# Mutational analysis of a nanobody designed against an Rhs protein

The target was the type IV secretion protein Rhs from Enterobacteriaceae, possibly a single domain of it, with the sequence: MTMHREPGGERYYYTWAWFEGPDDAAWRVTGHHTDSGEQYRLDWNLAERSLCVTDSLGRTRCHWWDAQGLVTAYRDEAGQMTTFPLER

The starting binder was a 122-residue nanobody (VHH) with the sequence: QVQLQESGGGLVQAGGSLRLSCAASGNDFSSIPMGWYRQAPGKEREFVAGINDLGDTKYADSVKGRFTISRDNAKNTVYLQMNSLKPEDTAVYYCAVVVPDPRPIGITYTYWGQGTQVTVSS

Backbone model:
Amino acid sequence: MTMHREPGGERYYYTWAWFEGPDDAAWRVTGHHTDSGEQYRLDWNLAERSLCVTDSLGRTRCHWWDAQGLVTAYRDEAGQMTTFPLER
Amino acid sequence: QVQLQESGGGLVQAGGSLRLSCAASGNDFSSIPMGWYRQAPGKEREFVAGINDLGDTKYADSVKGRFTISRDNAKNTVYLQMNSLKPEDTAVYYCAVVVPDPRPIGITYTYWGQGTQVTVSS
Repeated sequence: MTMHREPGGERYYYTWAWFEGPDDAAWRVTGHHTDSGEQYRLDWNLAERSLCVTDSLGRTRCHWWDAQGLVTAYRDEAGQMTTFPLER
Repeated sequence: QVQLQESGGGLVQAGGSLRLSCAASGNDFSSIPMGWYRQAPGKEREFVAGINDLGDTKYADSVKGRFTISRDNAKNTVYLQMNSLKPEDTAVYYCAVVVPDPRPIGITYTYWGQGTQVTVSS
């Protein structure tokens, strides 16, 4: 677990993992928490080009992107989907 | 303001060595990954080497065994030691950092240096 400190004293902690996907290879955040007790899990699915973020209350929001990195869909914590037109 | 400044590039004969440095300023970089990328003329920018905050390293297959990435957190500096250089290593080398935004979660910003030219003559 890696600690990160912001100016002003609050600490943010990040967990990093290496991911190799169809578009790139990179370090990505997989976990985040704060001294105030906020906690988040980041679930990457690079084969489907998606990220879902789950908070400590179990609420999840997700987004999807295309091969150019443009967001194509978003699902909020209530499960409501928004989709965006593909650019050609 | 995050700023990255690369140095150490130049012209070298095949088989030679160079050491690149990237000085970072404007944030605390001890807790974030840093890396090196390169771009040859007419090609897309490609990953070369990365190092996370714990010192774990990753390398492109084309440079494994020849290049070594390291960091000095006291100086906010990342290094790339390049040995056994080949003409195919000729490129502009870029330093990069990926900075997470604490809010909103999942947002990161990639910051790039200006690049330093490495030219390997045959």

Residues are numbered sequentially along each chain, not by an antibody scheme. All structures were predicted, and every binding outcome was computed from them rather than measured.

The site lay mainly on target β-strands rich in aromatic residues. Binder Ile32 and Pro33 in CDR1 rested against target Trp16, while framework Phe47 and CDR2 residues Asn52 and Lys58 between them covered target Trp18 and Trp27. CDR3 reached across target Tyr12 and Tyr14 to a patch formed by His32, Tyr40, Leu42 and Val53. Each trial was built on, and compared with, the best design so far, termed the parent.

## Trial 1: Pro100Val/Gly106Pro

As a result of Pro100Val/Gly106Pro, predicted affinity fell sharply, and the parent was kept. In its CDR3, Pro100 lay against target Tyr14 and Trp16, and Gly106 grazed target Leu42 and Leu51. The mutant could not be placed reliably on the target. Removing one proline and adding another may have distorted the loop, but neither mutation was tested alone.

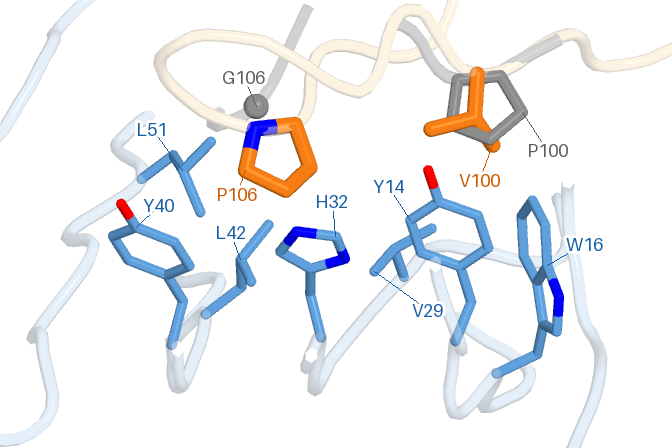
Pro100Val/Gly106Pro near target Tyr14, Trp16, Leu42 and Leu51, with old side chains gray, new ones orange and target residues blue. Throughout, dashed lines are the polar contacts of just the one model drawn; the text counts only contacts that most of the models share.

## Trial 2: Ile32Tyr

Ile32Tyr was a predicted improvement on the parent and was carried forward. This CDR1 side chain exchanged its contact with target Trp16 for packing against Met3 and Tyr14, while binder Thr108 gained a contact with Trp16. The benefit may have come from this redistribution of contacts rather than from the aromatic ring itself.

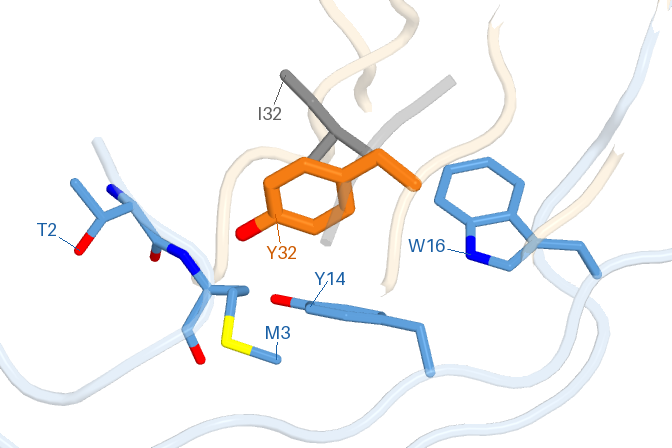
Ile32Tyr with target Thr2, Met3, Tyr14 and Trp16.

## Trial 3: Ser31Ala/Val98Leu

With Ser31Ala/Val98Leu, the binder was predicted to bind more strongly, and it became the parent. Ala31 in CDR1 kept the backbone hydrogen bond to target Trp16 and added packing against Thr2 and Met3. In CDR3, Val98 had touched only target Trp16, whereas Leu98 also reached Trp27. A longer aliphatic chain plausibly suited the two indole rings, although the mutations were not separated here.

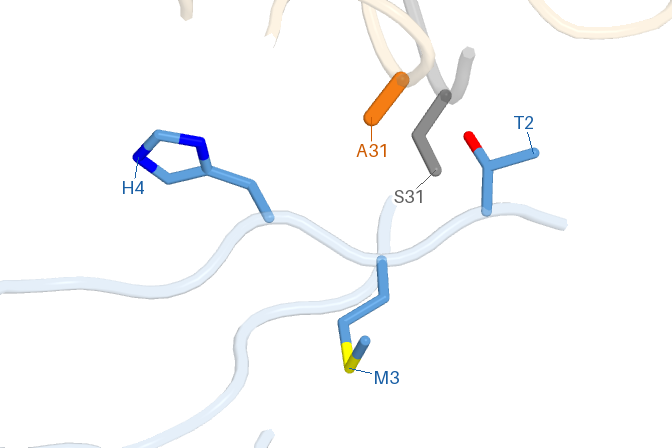
Ser31Ala with target Thr2, Met3 and His4.

## Trial 4: Ile105Pro

Predicted affinity was neither gained nor lost through Ile105Pro, and the parent stood. Ile105 in CDR3 contacted target His32, Tyr40, Leu42 and Val53, of which the more compact proline retained Tyr40 and Val53. Full coverage of this patch appeared unnecessary.

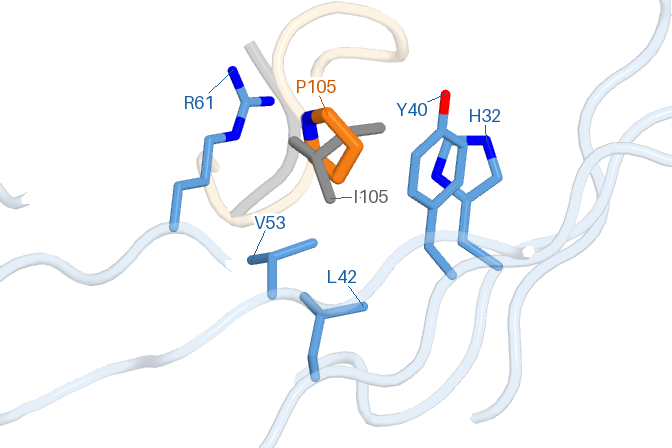
Ile105Pro with target His32, Tyr40, Leu42, Val53 and Arg61.

## Trial 5: Pro104Arg

Pro104Arg improved on the parent in predicted binding and was retained alongside Ser31Ala, Ile32Tyr and Val98Leu. Neither proline nor arginine at this CDR3 position made a persistent contact with the target, so the contacts did not explain the gain. An indirect effect of loop flexibility or charge remained possible.

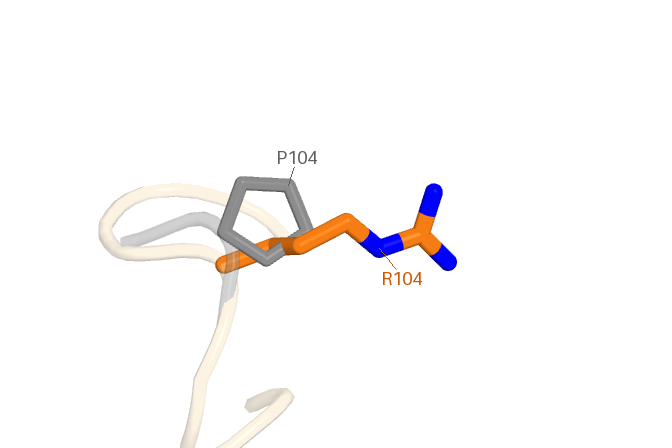
Pro104Arg, with no target residue near enough to be drawn.

## Trial 6: Pro100Ile/Ile105Leu

The Pro100Ile/Ile105Leu binder was predicted to bind far more weakly than the parent and was discarded. Ile100 kept target Tyr14 and Val29 but lost Trp16, as did binder Leu98. Leu105 kept target His32, Tyr40 and Leu42 but lost Val53. Because Pro100 was also replaced in trial 1, its rigid ring may have been what held CDR3 against the aromatic surface, although neither trial isolated it.

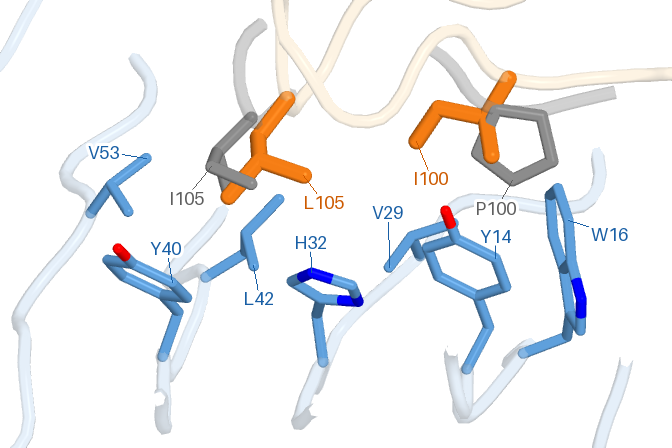
Pro100Ile/Ile105Leu with target Tyr14, Trp16, Val29, His32, Tyr40, Leu42 and Val53.

## Trial 7: Asn52Val/Lys58Tyr

As a result of Asn52Val/Lys58Tyr in CDR2, predicted affinity declined, and the pair was dropped. Val52 added target Trp16 to the Trp27 contact made by asparagine. Tyr58 kept target Trp18, gave up Trp27 and formed a hydrogen bond to Glu20. Elsewhere, binder Ala31 gained target Met3 but lost its backbone hydrogen bond to Trp16, and binder Leu98 also left Trp16. Disruption around that tryptophan may have outweighed the new contacts.

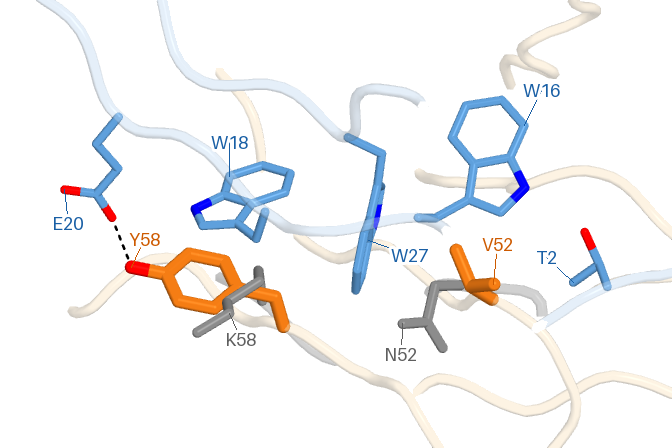
Asn52Val/Lys58Tyr with target Trp16, Trp18, Glu20 and Trp27.

## Trial 8: Ala31Met

Ala31Met brought no appreciable change in predicted binding and was not adopted. Packing shifted from target Thr2 to Met3, and the hydrogen bond to target Trp16 persisted, consistent with a backbone interaction that accommodated different side chains.

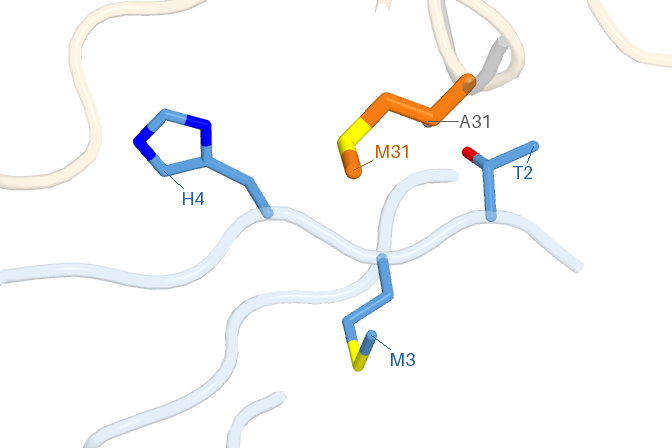
Ala31Met with target Thr2, Met3 and His4.

## Trial 9: Asp56Asn

With Asp56Asn, the binder was expected to bind about as strongly as the parent, which was kept. Both residues only brushed target Trp27, suggesting that the negative charge at this peripheral CDR2 position mattered little.

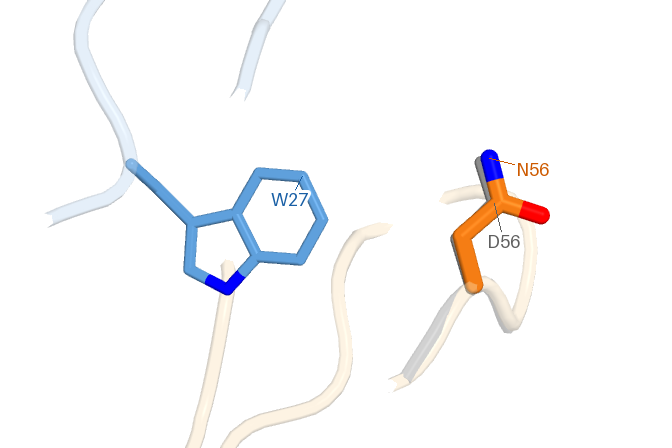
Asp56Asn with target Trp27.

## Trial 10: Ala31Ser/Ile105Pro

Ala31Ser/Ile105Pro neither raised nor lowered predicted affinity, and the parent stood. Ser31 lost the packing against target Thr2 but preserved the backbone bond to Trp16, while Pro105 contacted only target Tyr40. Since Ile105Pro alone had been neutral, the tolerated return to serine pointed indirectly to Val98Leu as the likelier source of the gain in trial 3.

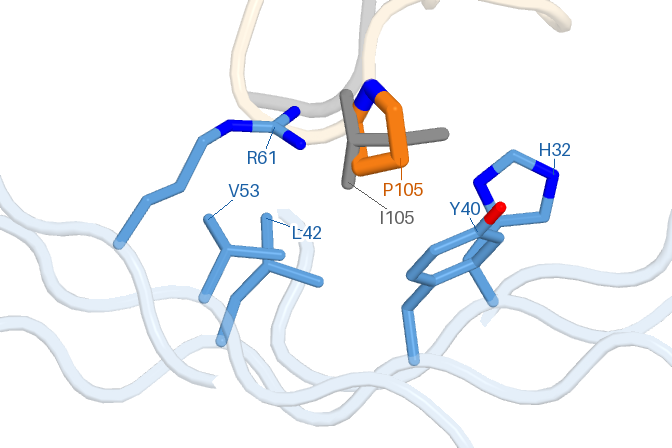
Ile105Pro with target His32, Tyr40, Leu42, Val53 and Arg61.

## Trial 11: Tyr32Asn/Asp56Asn

Tyr32Asn/Asp56Asn was computed to be essentially level with the parent and was set aside. In the current parent, Tyr32 packed against target His4 and Tyr14 and formed a hydrogen bond to His4. Asn32, also polar, kept both interactions with His4 but lost Tyr14, and Asn56 stayed at the fringe of target Trp27. Binder Ala31 lost its backbone bond to target Trp16, so that bond seemed dispensable here.

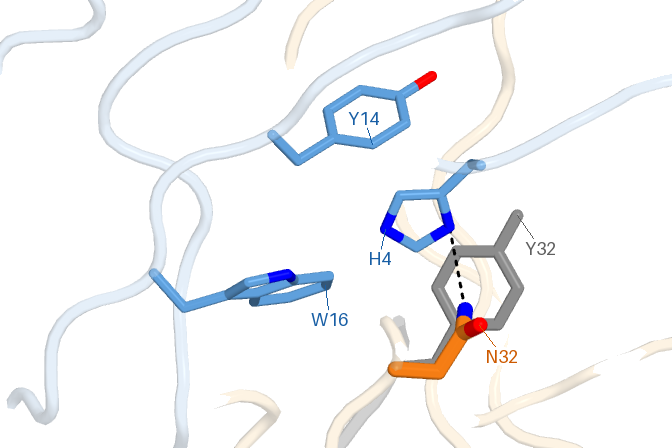
Tyr32Asn with target His4, Tyr14 and Trp16.

## Trial 12: Pro102Val

The Pro102Val binder was predicted to bind about as well as the parent and did not replace it. Valine, similar in size to proline, lay against the same target residues, Glu6 and Tyr12. This CDR3 position apparently did not need a constrained backbone.

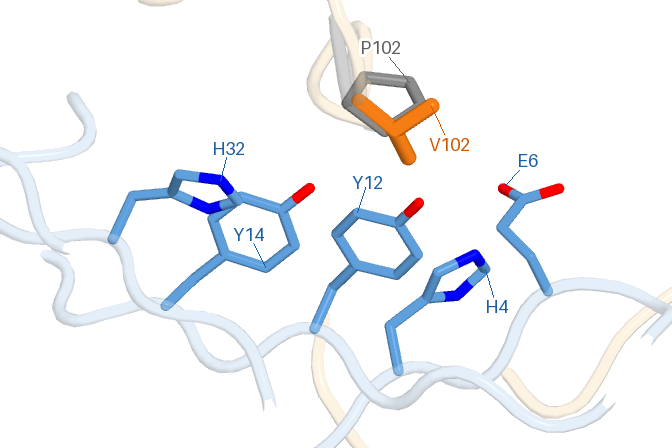
Pro102Val with target His4, Glu6, Tyr12, Tyr14 and His32.

## Trial 13: Ser30Gln

Following Ser30Gln, predicted affinity was neither gained nor lost, and serine was kept. The longer polar side chain found no new partner from this CDR1 position and, like serine, made only marginal contact with target Thr2.

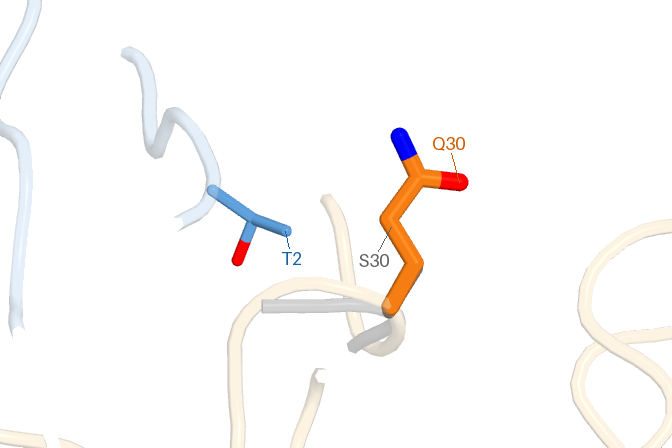
Ser30Gln with target Thr2.

## Trial 14: Asn27Thr

Asn27Thr represented no real change from the parent in modelled binding and was not retained. Both small polar residues merely skimmed target His4, suggesting that this part of CDR1 contributed little to the interface.

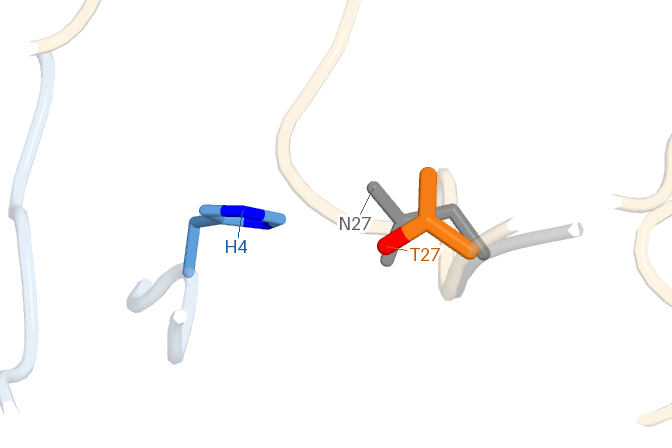
Asn27Thr with target His4.

## Trial 15: Pro33Gly

With Pro33Gly, the binder was predicted to bind more weakly, and proline was kept. In CDR1, its ring had rested against target Trp16 and Trp27, whereas glycine scarcely reached Trp16. A new contact between binder Asp53 and target Trp16 did not compensate. Lost nonpolar packing, perhaps with greater loop flexibility, was the probable cause.

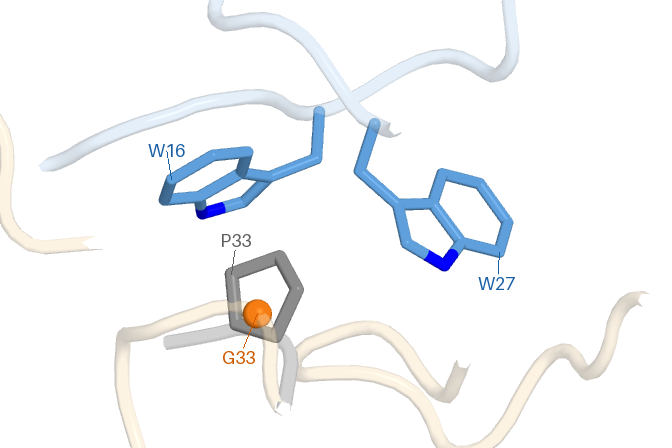
Pro33Gly with target Trp16 and Trp27.

## Trial 16: Lys58Glu

Lys58Glu left predicted affinity about where it was, and the parent stood. Like lysine, glutamate lay against target Trp18 and Trp27, although it brought a negative charge close to target Glu20. Tolerance of the charge reversal suggested that packing by the side chain's methylene groups mattered more than its terminal group.

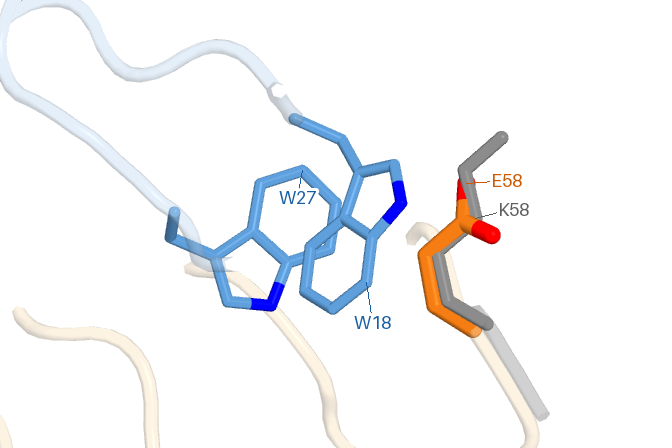
Lys58Glu with target Trp18 and Trp27.

## Trial 17: Tyr32Asn/Ile105Pro

Tyr32Asn/Ile105Pro was neither an improvement nor a regression in predicted binding and was not adopted. This time Asn32 only grazed target His4, losing tyrosine's hydrogen bond and its contact with target Tyr14. Pro105 held target Tyr40 and Val53 but not His32 or Leu42. The contacts did not explain why these combined losses were tolerated.

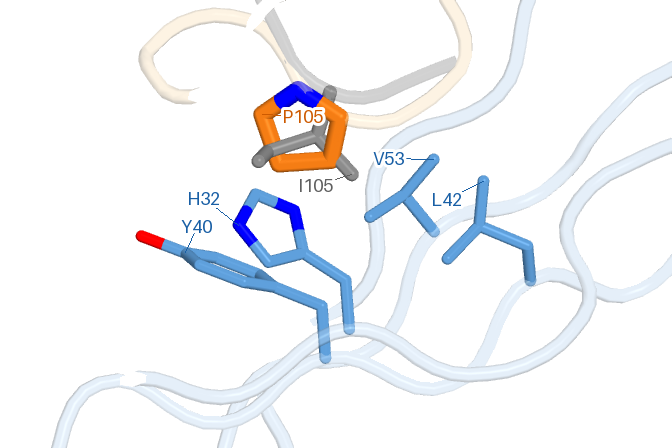
Ile105Pro with target His32, Tyr40, Leu42 and Val53.

## Trial 18: Ile105Pro

Ile105Pro was evaluated alone again, now in the parent carrying Arg104, and was predicted to bind about as strongly as that parent. As in trial 4, proline kept target Tyr40 and Val53 while giving up His32 and Leu42. The neighbouring arginine had evidently not altered this tolerance, and isoleucine was kept.

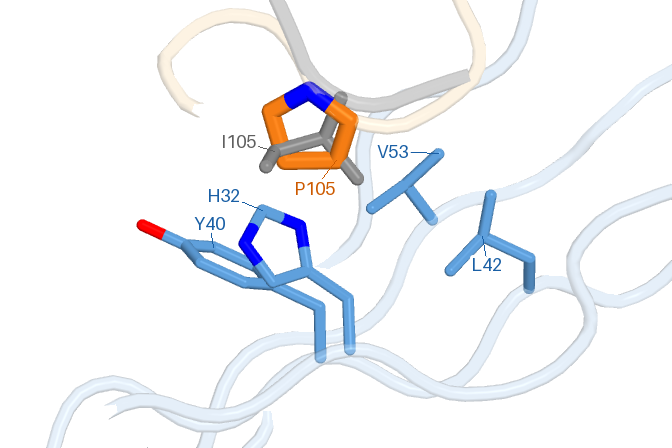
Ile105Pro with target His32, Tyr40, Leu42 and Val53.

## Trial 19: Gly50Pro/Pro102Met

Gly50Pro/Pro102Met produced no clear gain or loss of predicted affinity, and the parent was kept. In CDR2, Gly50 had hardly touched target Trp27, whereas Pro50 packed against Trp18. Met102 preserved the contacts with target Glu6 and Tyr12. Binder Phe47 and Asp56 gained packing against target Ala25 and Trp27, respectively, so additional contacts did not ensure stronger predicted binding.

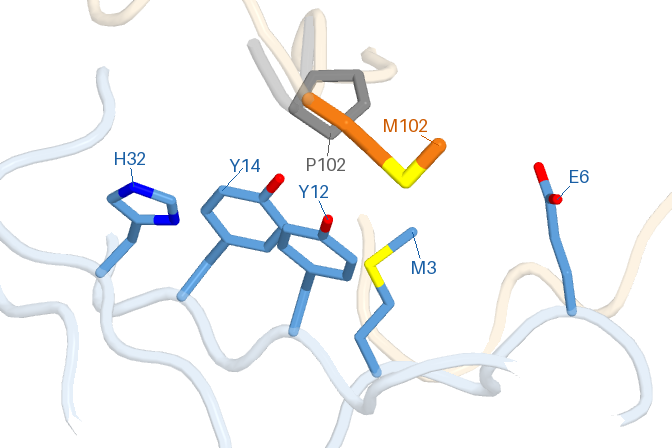
Pro102Met with target Met3, Glu6, Tyr12, Tyr14 and His32.

## The resulting design and the preferences of the site

The best design was Ser31Ala/Ile32Tyr/Val98Leu/Pro104Arg, obtained in trial 5. It was predicted to bind far more strongly than the starting nanobody, and its interface was modelled with moderate confidence.

Its sequence was: QVQLQESGGGLVQAGGSLRLSCAASGNDFSAYPMGWYRQAPGKEREFVAGINDLGDTKYADSVKGRFTISRDNAKNTVYLQMNSLKPEDTAVYYCAVLVPDPRRIGITYTYWGQGTQVTVSS

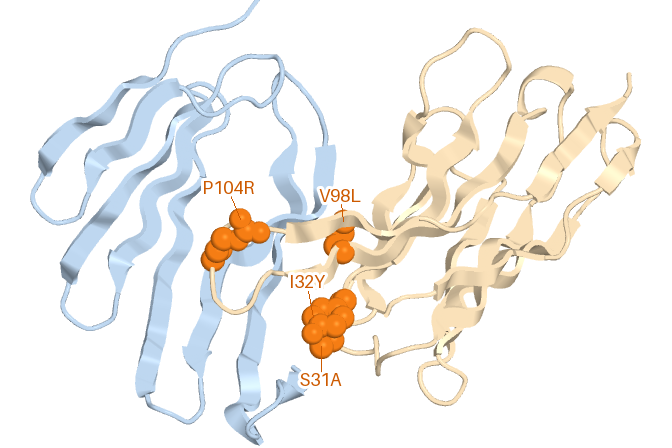
The final complex, with the target pale blue, the binder pale orange and side chains that differ from the start as orange spheres.

The predictions favored nonpolar packing against the target's aromatic strands, above all around Trp16. Binder Pro33 and Leu98 each bridged target Trp16 and Trp27, while Pro100 spanned target Tyr14, Trp16 and Val29. Binder Thr108 added to the cover of Trp16, and Phe47, Asn52 and Lys58 extended the interface over target Trp18 and Trp27. Support for proline at position 33 was direct, whereas that for Leu98 and Pro100 came from paired mutations.

Elsewhere in the binder, the predictions preferred tyrosine to isoleucine at position 32, although asparagine also served, and arginine to proline at 104, for no reason evident in the contacts. They accepted alanine, serine or methionine at 31, either charge at 58, several nonpolar residues at 102, and isoleucine or proline at 105. Polar exchanges at 27, 30 and 56 offered no benefit. The changes to avoid, on these predictions, were glycine at 33, the pairs that replaced Pro100, and Asn52Val/Lys58Tyr. Wherever these could be modelled, they had disturbed existing contacts with target Trp16.